Side-chain swaps in a minibinder against Suppressor of fused domain protein

The target was Suppressor of fused domain protein from Gammaproteobacteria.

Target sequence: MRIIEHAEKHLGAIRQGWKDNESDLGLQVVSFLDCPCETVSTFITLGMSGEALKINETKKVRQELVLSVYSMEIPNLIVSCLMSVCEAIIARGKAALRGEVLPLTDELADRLGFDAVYCTMPVFFDDEFCTYEESSPSTVMVWILPIFESEANYIDANGWESFEDLLEEKDPHLCSLKRDPVA

Starting binder sequence: FEEYELTDEKRAYLERVAGPPLRTEEDGMTLEESRRIVAEDVYGISPENPRRLKKGPIHSPEEARAYLAEVQ

Predicted complex (target, then binder):
């Protein structure tokens, strides 16, 4: 099974795609309507997994990014956000691990209204979606959750485990780009 | 960025060029070892730190619509 078939098995048919005609990386973003449910659209990258990224000195993994947002709130620059984060991860050569915060560029932050993305497991999809095991090394899906500067500061001060505890406790609308911060 | 519909032709192209290299018999890592690396090293999952966010952190369509109506 190829990675596109893997994604469609779990997320449904691809609604649209985007590519950068000026980039050598060959990165694509594809979207899924009503995914995981009505009201939500999900965007994933394709092509980031072409690079084996370091976890540490001896371990590598391939990755693709996942971003879910309320369909009524999809900003014009959502694809730019995914591409920018993807390019930053590739450029550093290191896998995005759960708990990491990746800042947006100042321009993207100003125009999108959030400041960074938080990397974690896309738990709202099946566990089988989260890892594409037909690749070598395996390709791991990473949810990039939009967060605000106050939340990024909280994570830096208190750790990602405490932040995820707050998310569980407060149960915010995580697909909203205009939600109130939990910290 | 160029927006496009995913036609059969574009799907075939993407599957050929955008997909990661497939696993081969020459890989020295077992599937069990690979799964452990993913769970522990990438997702930070262990008996002491099981998945903290439960399945379903996404609100129901009813709750989402009520929320979106209120914040509009």
């Amino acid at each position: 099974m190829r990675i596109i078939e893997h994604a469609e098995k779990h997320l449904g048919a691809i609604r649209q795609g985007w590519k950068d005609n000026e980039s050598d990386l060959g990165l694509q973003v594809v979207s899924f309507l009503d995914c995981p449910c009505e009201t939500v659209s999900t965007f994933i990258t394709l092509g980031m997994s072409g690079e084996a990224l370091k976890i540490n000195e001896t371990k590598k993994v391939r990755q693709e990014l996942v971003l879910s947002v309320y369909s009524m709130e999809i900003p014009n620059l959502i694809v730019s956000c995914l591409m920018s984060v993807c390019e930053a991860i590739i450029a550093r050569g290191k896998a995005a691990l759960r708990g990491e915060v990746l800042p947006l560029t100042d321009e993207l932050a100003d125009r999108l209204g959030f400041d960074a993305v938080y990397c974690t497991m896309p738990v709202f999809f099946d566990d089988e979606f989260c890892t594409y095991e037909e690749s070598s090394p395996s390709t791991v899906m990473v949810w990039i959750l939009p967060i605000f500067e106050s939340e990024a500061n909280y994570i830096d001060a208190n750790g990602w485990e405490s932040f995820e505890d707050l998310l569980e406790e407060k149960d915010p609308h995580l697909c909203s780009l205009k939600r109130d911060p939990v910290a | 960025f160029e927006e496009y519909e995913l036609t059969d032709e574009k799907r075939a192209y993407l599957e050929r060029v955008a997909g990661p290299p497939l696993r081969t018999e020459e890989d020295g890592m077992t599937l069990e070892e690979s799964r452990r690396i993913v769970a522990e090293d990438v997702y930070g999952i262990s008996p002491e730190n099981p998945r903290r966010l439960k399945k379903g952190p996404i609100h129901s369509p009813e709750e989402a619509r009520a929320y979106l109506a209120e914040v509009q």

All structures and binding outcomes reported here were predicted by computation, and none came from an assay.

1. The starting design was the first template, meaning the best design so far. Its loop residue R52 lay against target E161 and formed a salt bridge with target D165. When R to W at position 52 was introduced, the predicted complex was about as tight as before. The indole settled among target V123, W143, L167 and L174, so hydrophobic burial may have offset the lost ion pair. The swap was not kept.

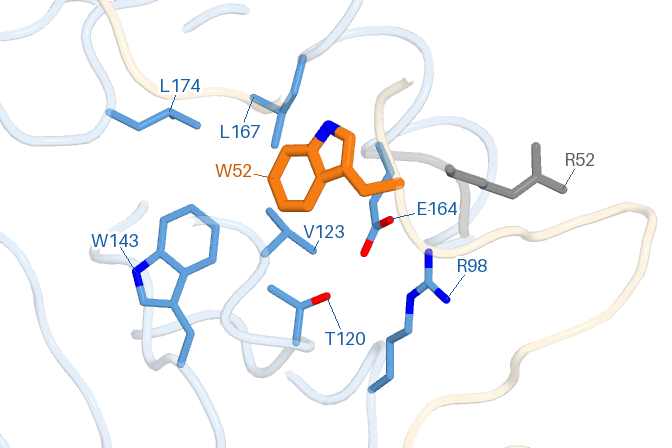
R to W at position 52 near target V123, W143, L167 and L174, with the old side chain gray, the new one orange and target residues blue. Dashes in these pictures mark polar contacts in a single prediction; the text goes by what most predictions agree on, which may be fewer bonds.

2. The next mutant carried P to S at position 57, a loop site resting on target V123, F124 and W143. Relative to the template, the swap seemed to favor the modelled complex, and it was adopted. Serine only grazed target F124, D171, P172 and L174, but binder N49 now reached target W160. Removing proline's backbone constraint may have let the surrounding loop settle better.

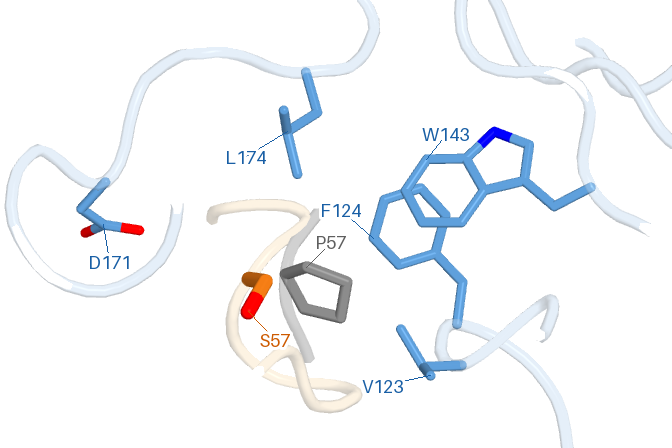
P to S at position 57, with target V123, F124, W143, D171 and L174.

3. K to E at position 10 reversed a charge in the first helix that sat close to target K19. For this binder, the swap was predicted to be binding-neutral. Glutamate replaced the repulsion with a salt bridge to K19, perhaps too exposed to matter much alone. The template was retained.

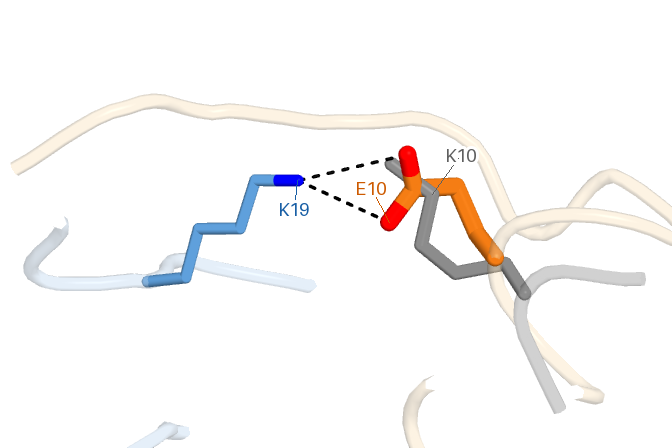
K to E at position 10, with target K19.

4. This mutant combined E to K at position 2, Y to E at position 43 and Y to L at position 67. Strand residue E2 had paired with the backbone of target K19 and hydrogen-bonded to target N21. Of the helical tyrosines, Y43 had nestled among target M121, P122, C130 and V140, and Y67 against target Y70, H173 and S176. With these swaps, the predicted complex was far weaker, and they were discarded. No reliable binding arrangement emerged. A charge in the largely nonpolar site of Y43 was a plausible cause, but no swap was tested alone.

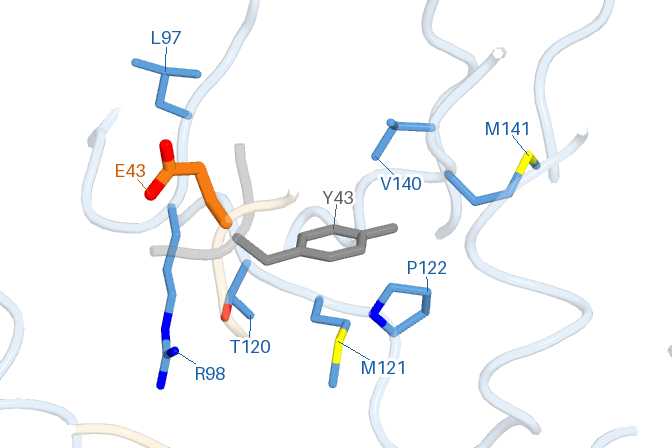
Y to E at position 43, with target R98, M121, P122, V140 and M141.

5. P to T at position 61 altered a residue of the third helix that touched target C37 and E38. The swap seemed to leave modelled complex formation unaffected and was not kept. Threonine leaned on target T39 instead, apparently an even exchange.

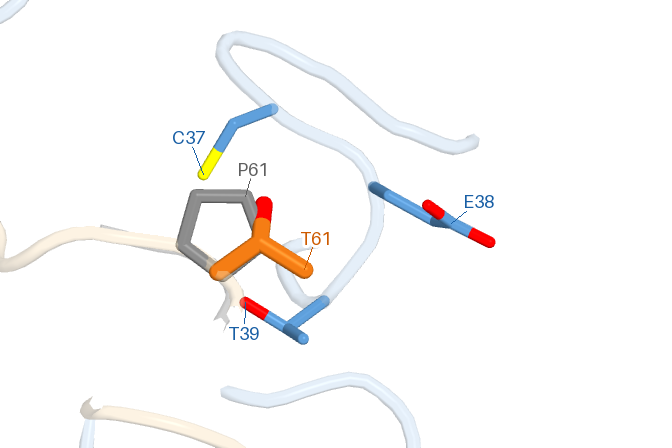
P to T at position 61, with target C37, E38 and T39.

6. S to P at position 34, in the second helix, removed a hydroxyl that hydrogen-bonded to target S138. For this binder, the swap was computed to be neutral, and the template stood. Proline merely brushed S138, which suggested that the bond contributed little.

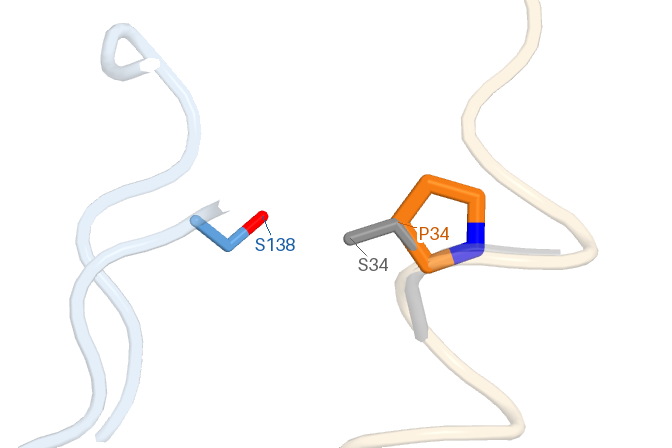
S to P at position 34, with target S138.

7. E to Y at position 15, V to F at position 42 and K to L at position 55 were made together. Helical E15 had touched target I4, helical V42 had fitted against target I55, V61 and L97, and loop residue K55 had formed a salt bridge with target D126. When these swaps were introduced, the predicted complex was much weaker, and none was kept. Y15 hydrogen-bonded to target E8, and L55 moved to target V123, W143 and L167. F42 reached target Q63 and A96 but lost valine's backbone hydrogen bond with target R98. Crowding by the ring or the lost salt bridge could have been responsible.

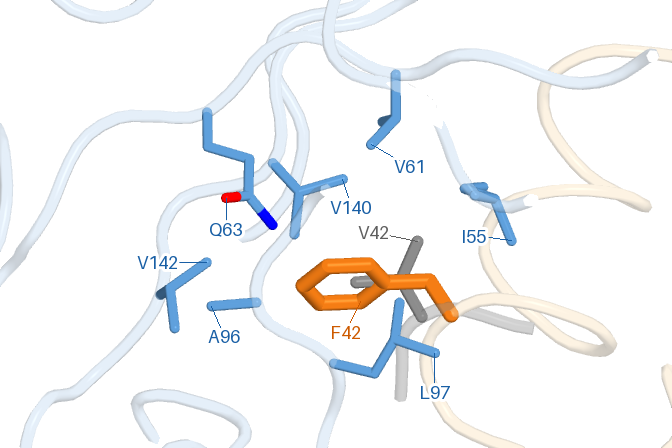
V to F at position 42, with target I55, V61, Q63, A96 and L97.

8. L to N at position 53 changed a loop residue seated on target W143, L167 and L174. Relative to the template, the swap seemed to disfavor the modelled complex, and it was dropped. Asparagine made no lasting contact, and binder N49 lost target W160. The polar amide was probably a poor substitute on this hydrophobic patch.

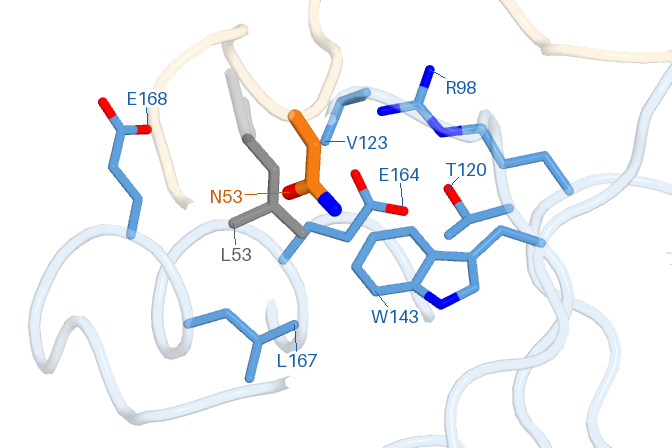
L to N at position 53, with target V123, W143, E164 and L167.

9. R to H at position 52 replaced an arginine that now lay along target E161, E164 and D165, pairing with the last, though near the like charge of target R98. The swap was predicted to hinder binding and was not kept. Histidine only skimmed target R98, V123 and E164. It apparently gave up the salt bridge without the compensating burial seen with tryptophan.

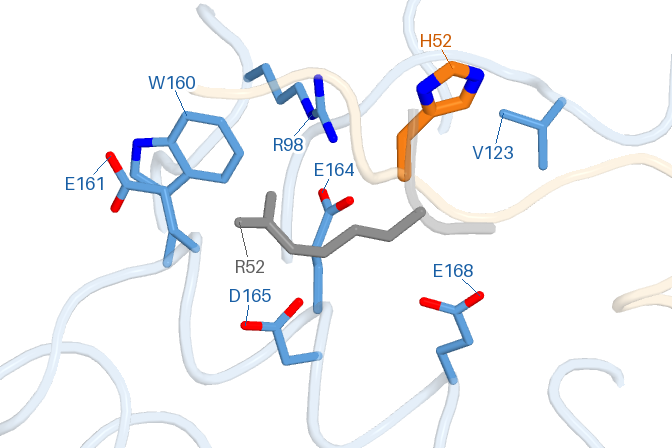
R to H at position 52, with target R98, V123, E161, E164 and D165.

10. The next mutant carried A to L at position 18, L to I at position 22 and K to E at position 55, all in loops. A18 had contacted target L46 and G47, L22 target E134, and K55 target F124 and D126. With these swaps, the predicted complex was essentially no different, so the template remained. L18 kept L46 but lost the backbone bond to G47, while I22 and E55 made backbone hydrogen bonds with target S136 and V123, respectively. Gains and losses may have cancelled, and the salt bridge at position 55 appeared dispensable in this combination.

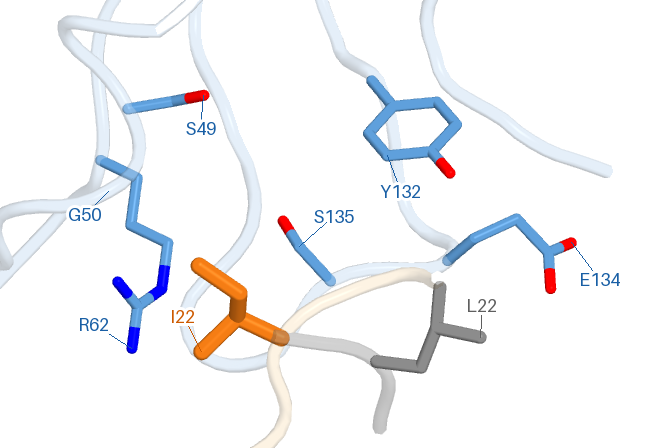
L to I at position 22, with target G50, R62, E134 and S135.

11. L to W at position 6 enlarged a loop residue resting on target I14. The swap seemed to have little effect on the modelled complex and was not adopted. Tryptophan rested on the same residue, so its extra bulk apparently found nothing more to bury.

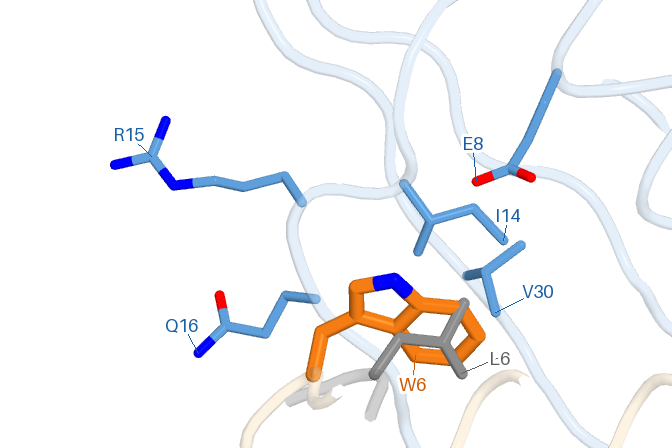
L to W at position 6, with target I14, Q16 and V30.

12. P to G at position 21, V to I at position 38 and R to K at position 52 were combined. Loop residue P21 had touched target R62 and bonded to the backbone of target S136, helical V38 had met target V140, and R52 had paired with target D165. For this binder, the swaps were predicted to hinder binding, and they were dropped. I38 and K52 kept those partners, whereas G21 lost both of its own, and binder L22 and D27 also lost contacts. A glycine-loosened loop was a likely, though untested, explanation.

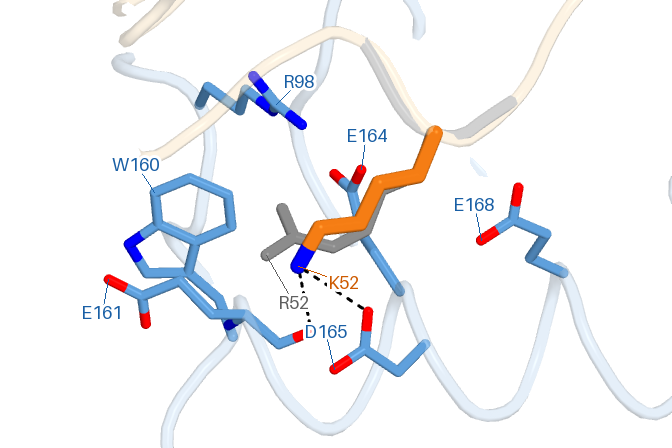
R to K at position 52, with target E161, E164 and D165.

13. F to M at position 1 changed the N-terminal residue, which lay against target W18, K19, D20, V79, S80 and M83. When the swap was introduced, the predicted complex was tighter, and this mutant became the template. Methionine retained W18, D20, V79 and M83. Its flexible chain may have fitted better than a rigid ring, although the contacts alone did not explain the gain.

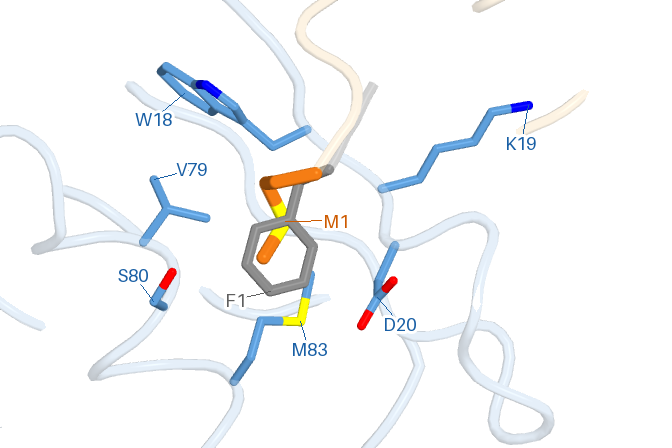
F to M at position 1, with target W18, D20, V79 and M83.

14. The third helix received P to Y at position 61, A to E at position 64 and L to F at position 68. P61 had touched target C37 and E38, A64 target T39 and Y70, and L68 target Y70, M72 and E73. Relative to the template, the swaps seemed to disfavor the modelled complex strongly, and all were discarded. Y61 moved to T39 and E64 hydrogen-bonded to Y70, but F68 was left only grazing E73. Together, the larger side chains may have kept the helix from seating closely.

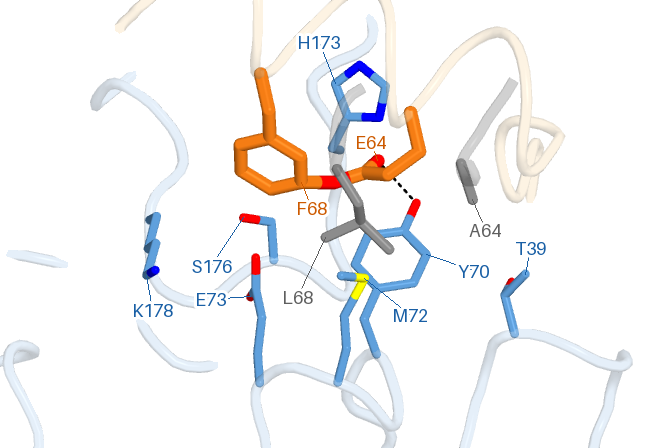
A to E at position 64 and L to F at position 68, with target T39, Y70, M72 and E73.

15. Y to T at position 67 replaced the helical tyrosine that lay against target Y70 and H173 and hydrogen-bonded to target S176. The swap was predicted to hinder binding severely and was rejected. Threonine made no stable contact, and binder K55, I58 and P61 also lost contacts. The long aromatic side chain probably anchored this end of the binder, consistent with the earlier mutant carrying leucine here.

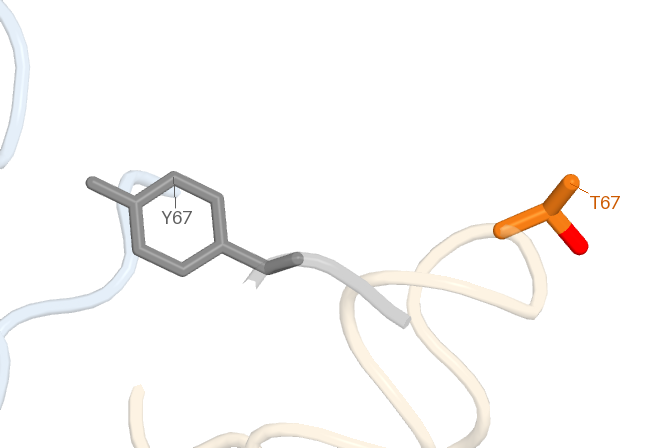
Y to T at position 67, with the old binder overlaid on the new pose and no target residue near enough to draw.

16. D to E at position 41 lengthened an acid in the second helix that touched target I55 and paired with target K59. With this swap, the predicted complex was about the same, and the template stood. Glutamate kept the salt bridge and hydrogen-bonded to target N56, suggesting that either acid could serve.

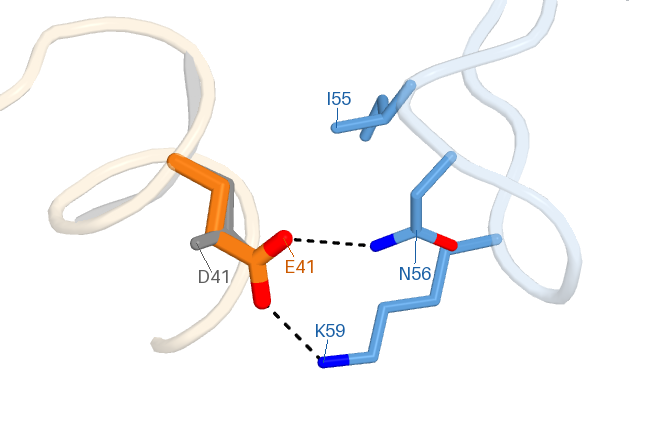
D to E at position 41, with target I55, N56 and K59.

17. This mutant joined K to E at position 10, Y to E at position 13 and G to D at position 19. In the first helix, K10 had sat near target K19 and Y13 had brushed target Q28, while loop residue G19 had grazed target I3. The swaps seemed to favor the modelled complex and were adopted. Both glutamates formed salt bridges with K19, binder L14 gained target V30 and L46, and binder D19 had no persistent partner. Charge complementarity probably helped, but E10 alone had been neutral, and the separate contributions were unresolved.

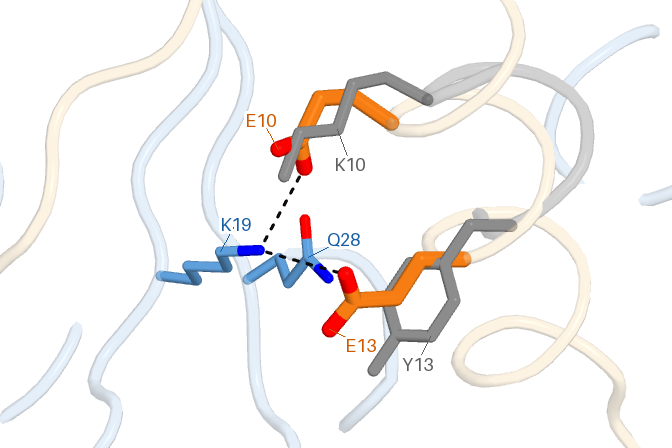
K to E at position 10 and Y to E at position 13, with target K19 and Q28.

18. S to D at position 34, S to A at position 57 and A to I at position 64 were made together. S34 had hydrogen-bonded to target S138, S57 had lain lightly by target F124 and its surroundings, and A64 had met target T39 and Y70. For this binder, the swaps were predicted to hinder binding, and they were not kept. D34 still bonded to S138 and A57 resembled serine in its contacts, but I64 lost T39. The branched side chain may have been too bulky, although it was not tested alone.

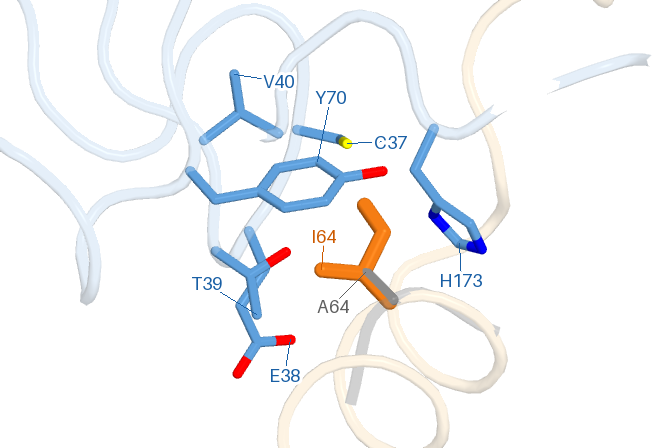
A to I at position 64, with target T39, V40 and Y70.

The best design was mutant 17, predicted to bind far better than the start. It carried M1, E10, E13, D19 and S57.

Final binder sequence: MEEYELTDEERAELERVADPPLRTEEDGMTLEESRRIVAEDVYGISPENPRRLKKGSIHSPEEARAYLAEVQ

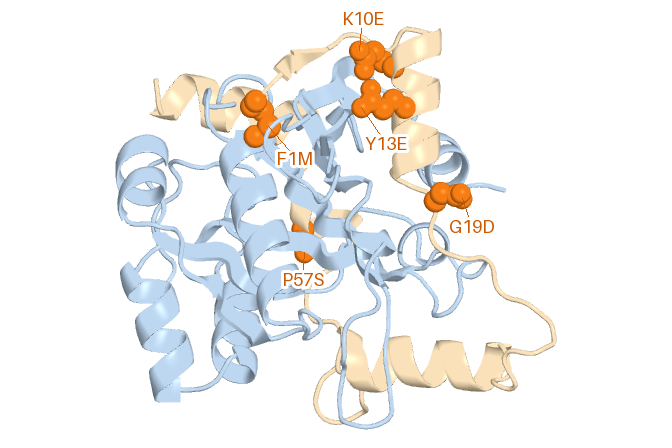
The whole final complex, with the target pale blue, the binder pale orange and side chains differing from the start as orange spheres.

The predictions favored an extended interface with well-fitted anchors. The clearest were tyrosine at binder position 67, against target Y70, H173 and S176, and leucine at position 53, on target W143, L167 and L174. Binder Y43 and V42 occupied a largely nonpolar site around target L97, M121 and V140, and P21 held a loop against target S136, although these were changed only in combinations. At the N terminus, binder E2 and Y4 paired with the target's strand, and methionine was preferred to phenylalanine at position 1.

The models also favored glutamates at binder positions 10 and 13 facing target K19, as part of a joint change, and serine over proline at position 57. They accepted either acid at position 41 near target K59, and either arginine or tryptophan at position 52. Positions 6, 34 and 61 tolerated the single swaps tried. The predictions argued against short polar residues at positions 53 and 67 and histidine at position 52. Less certainly, they argued against glycine at position 21, a charge at position 43 and added bulk at positions 42, 64 and 68.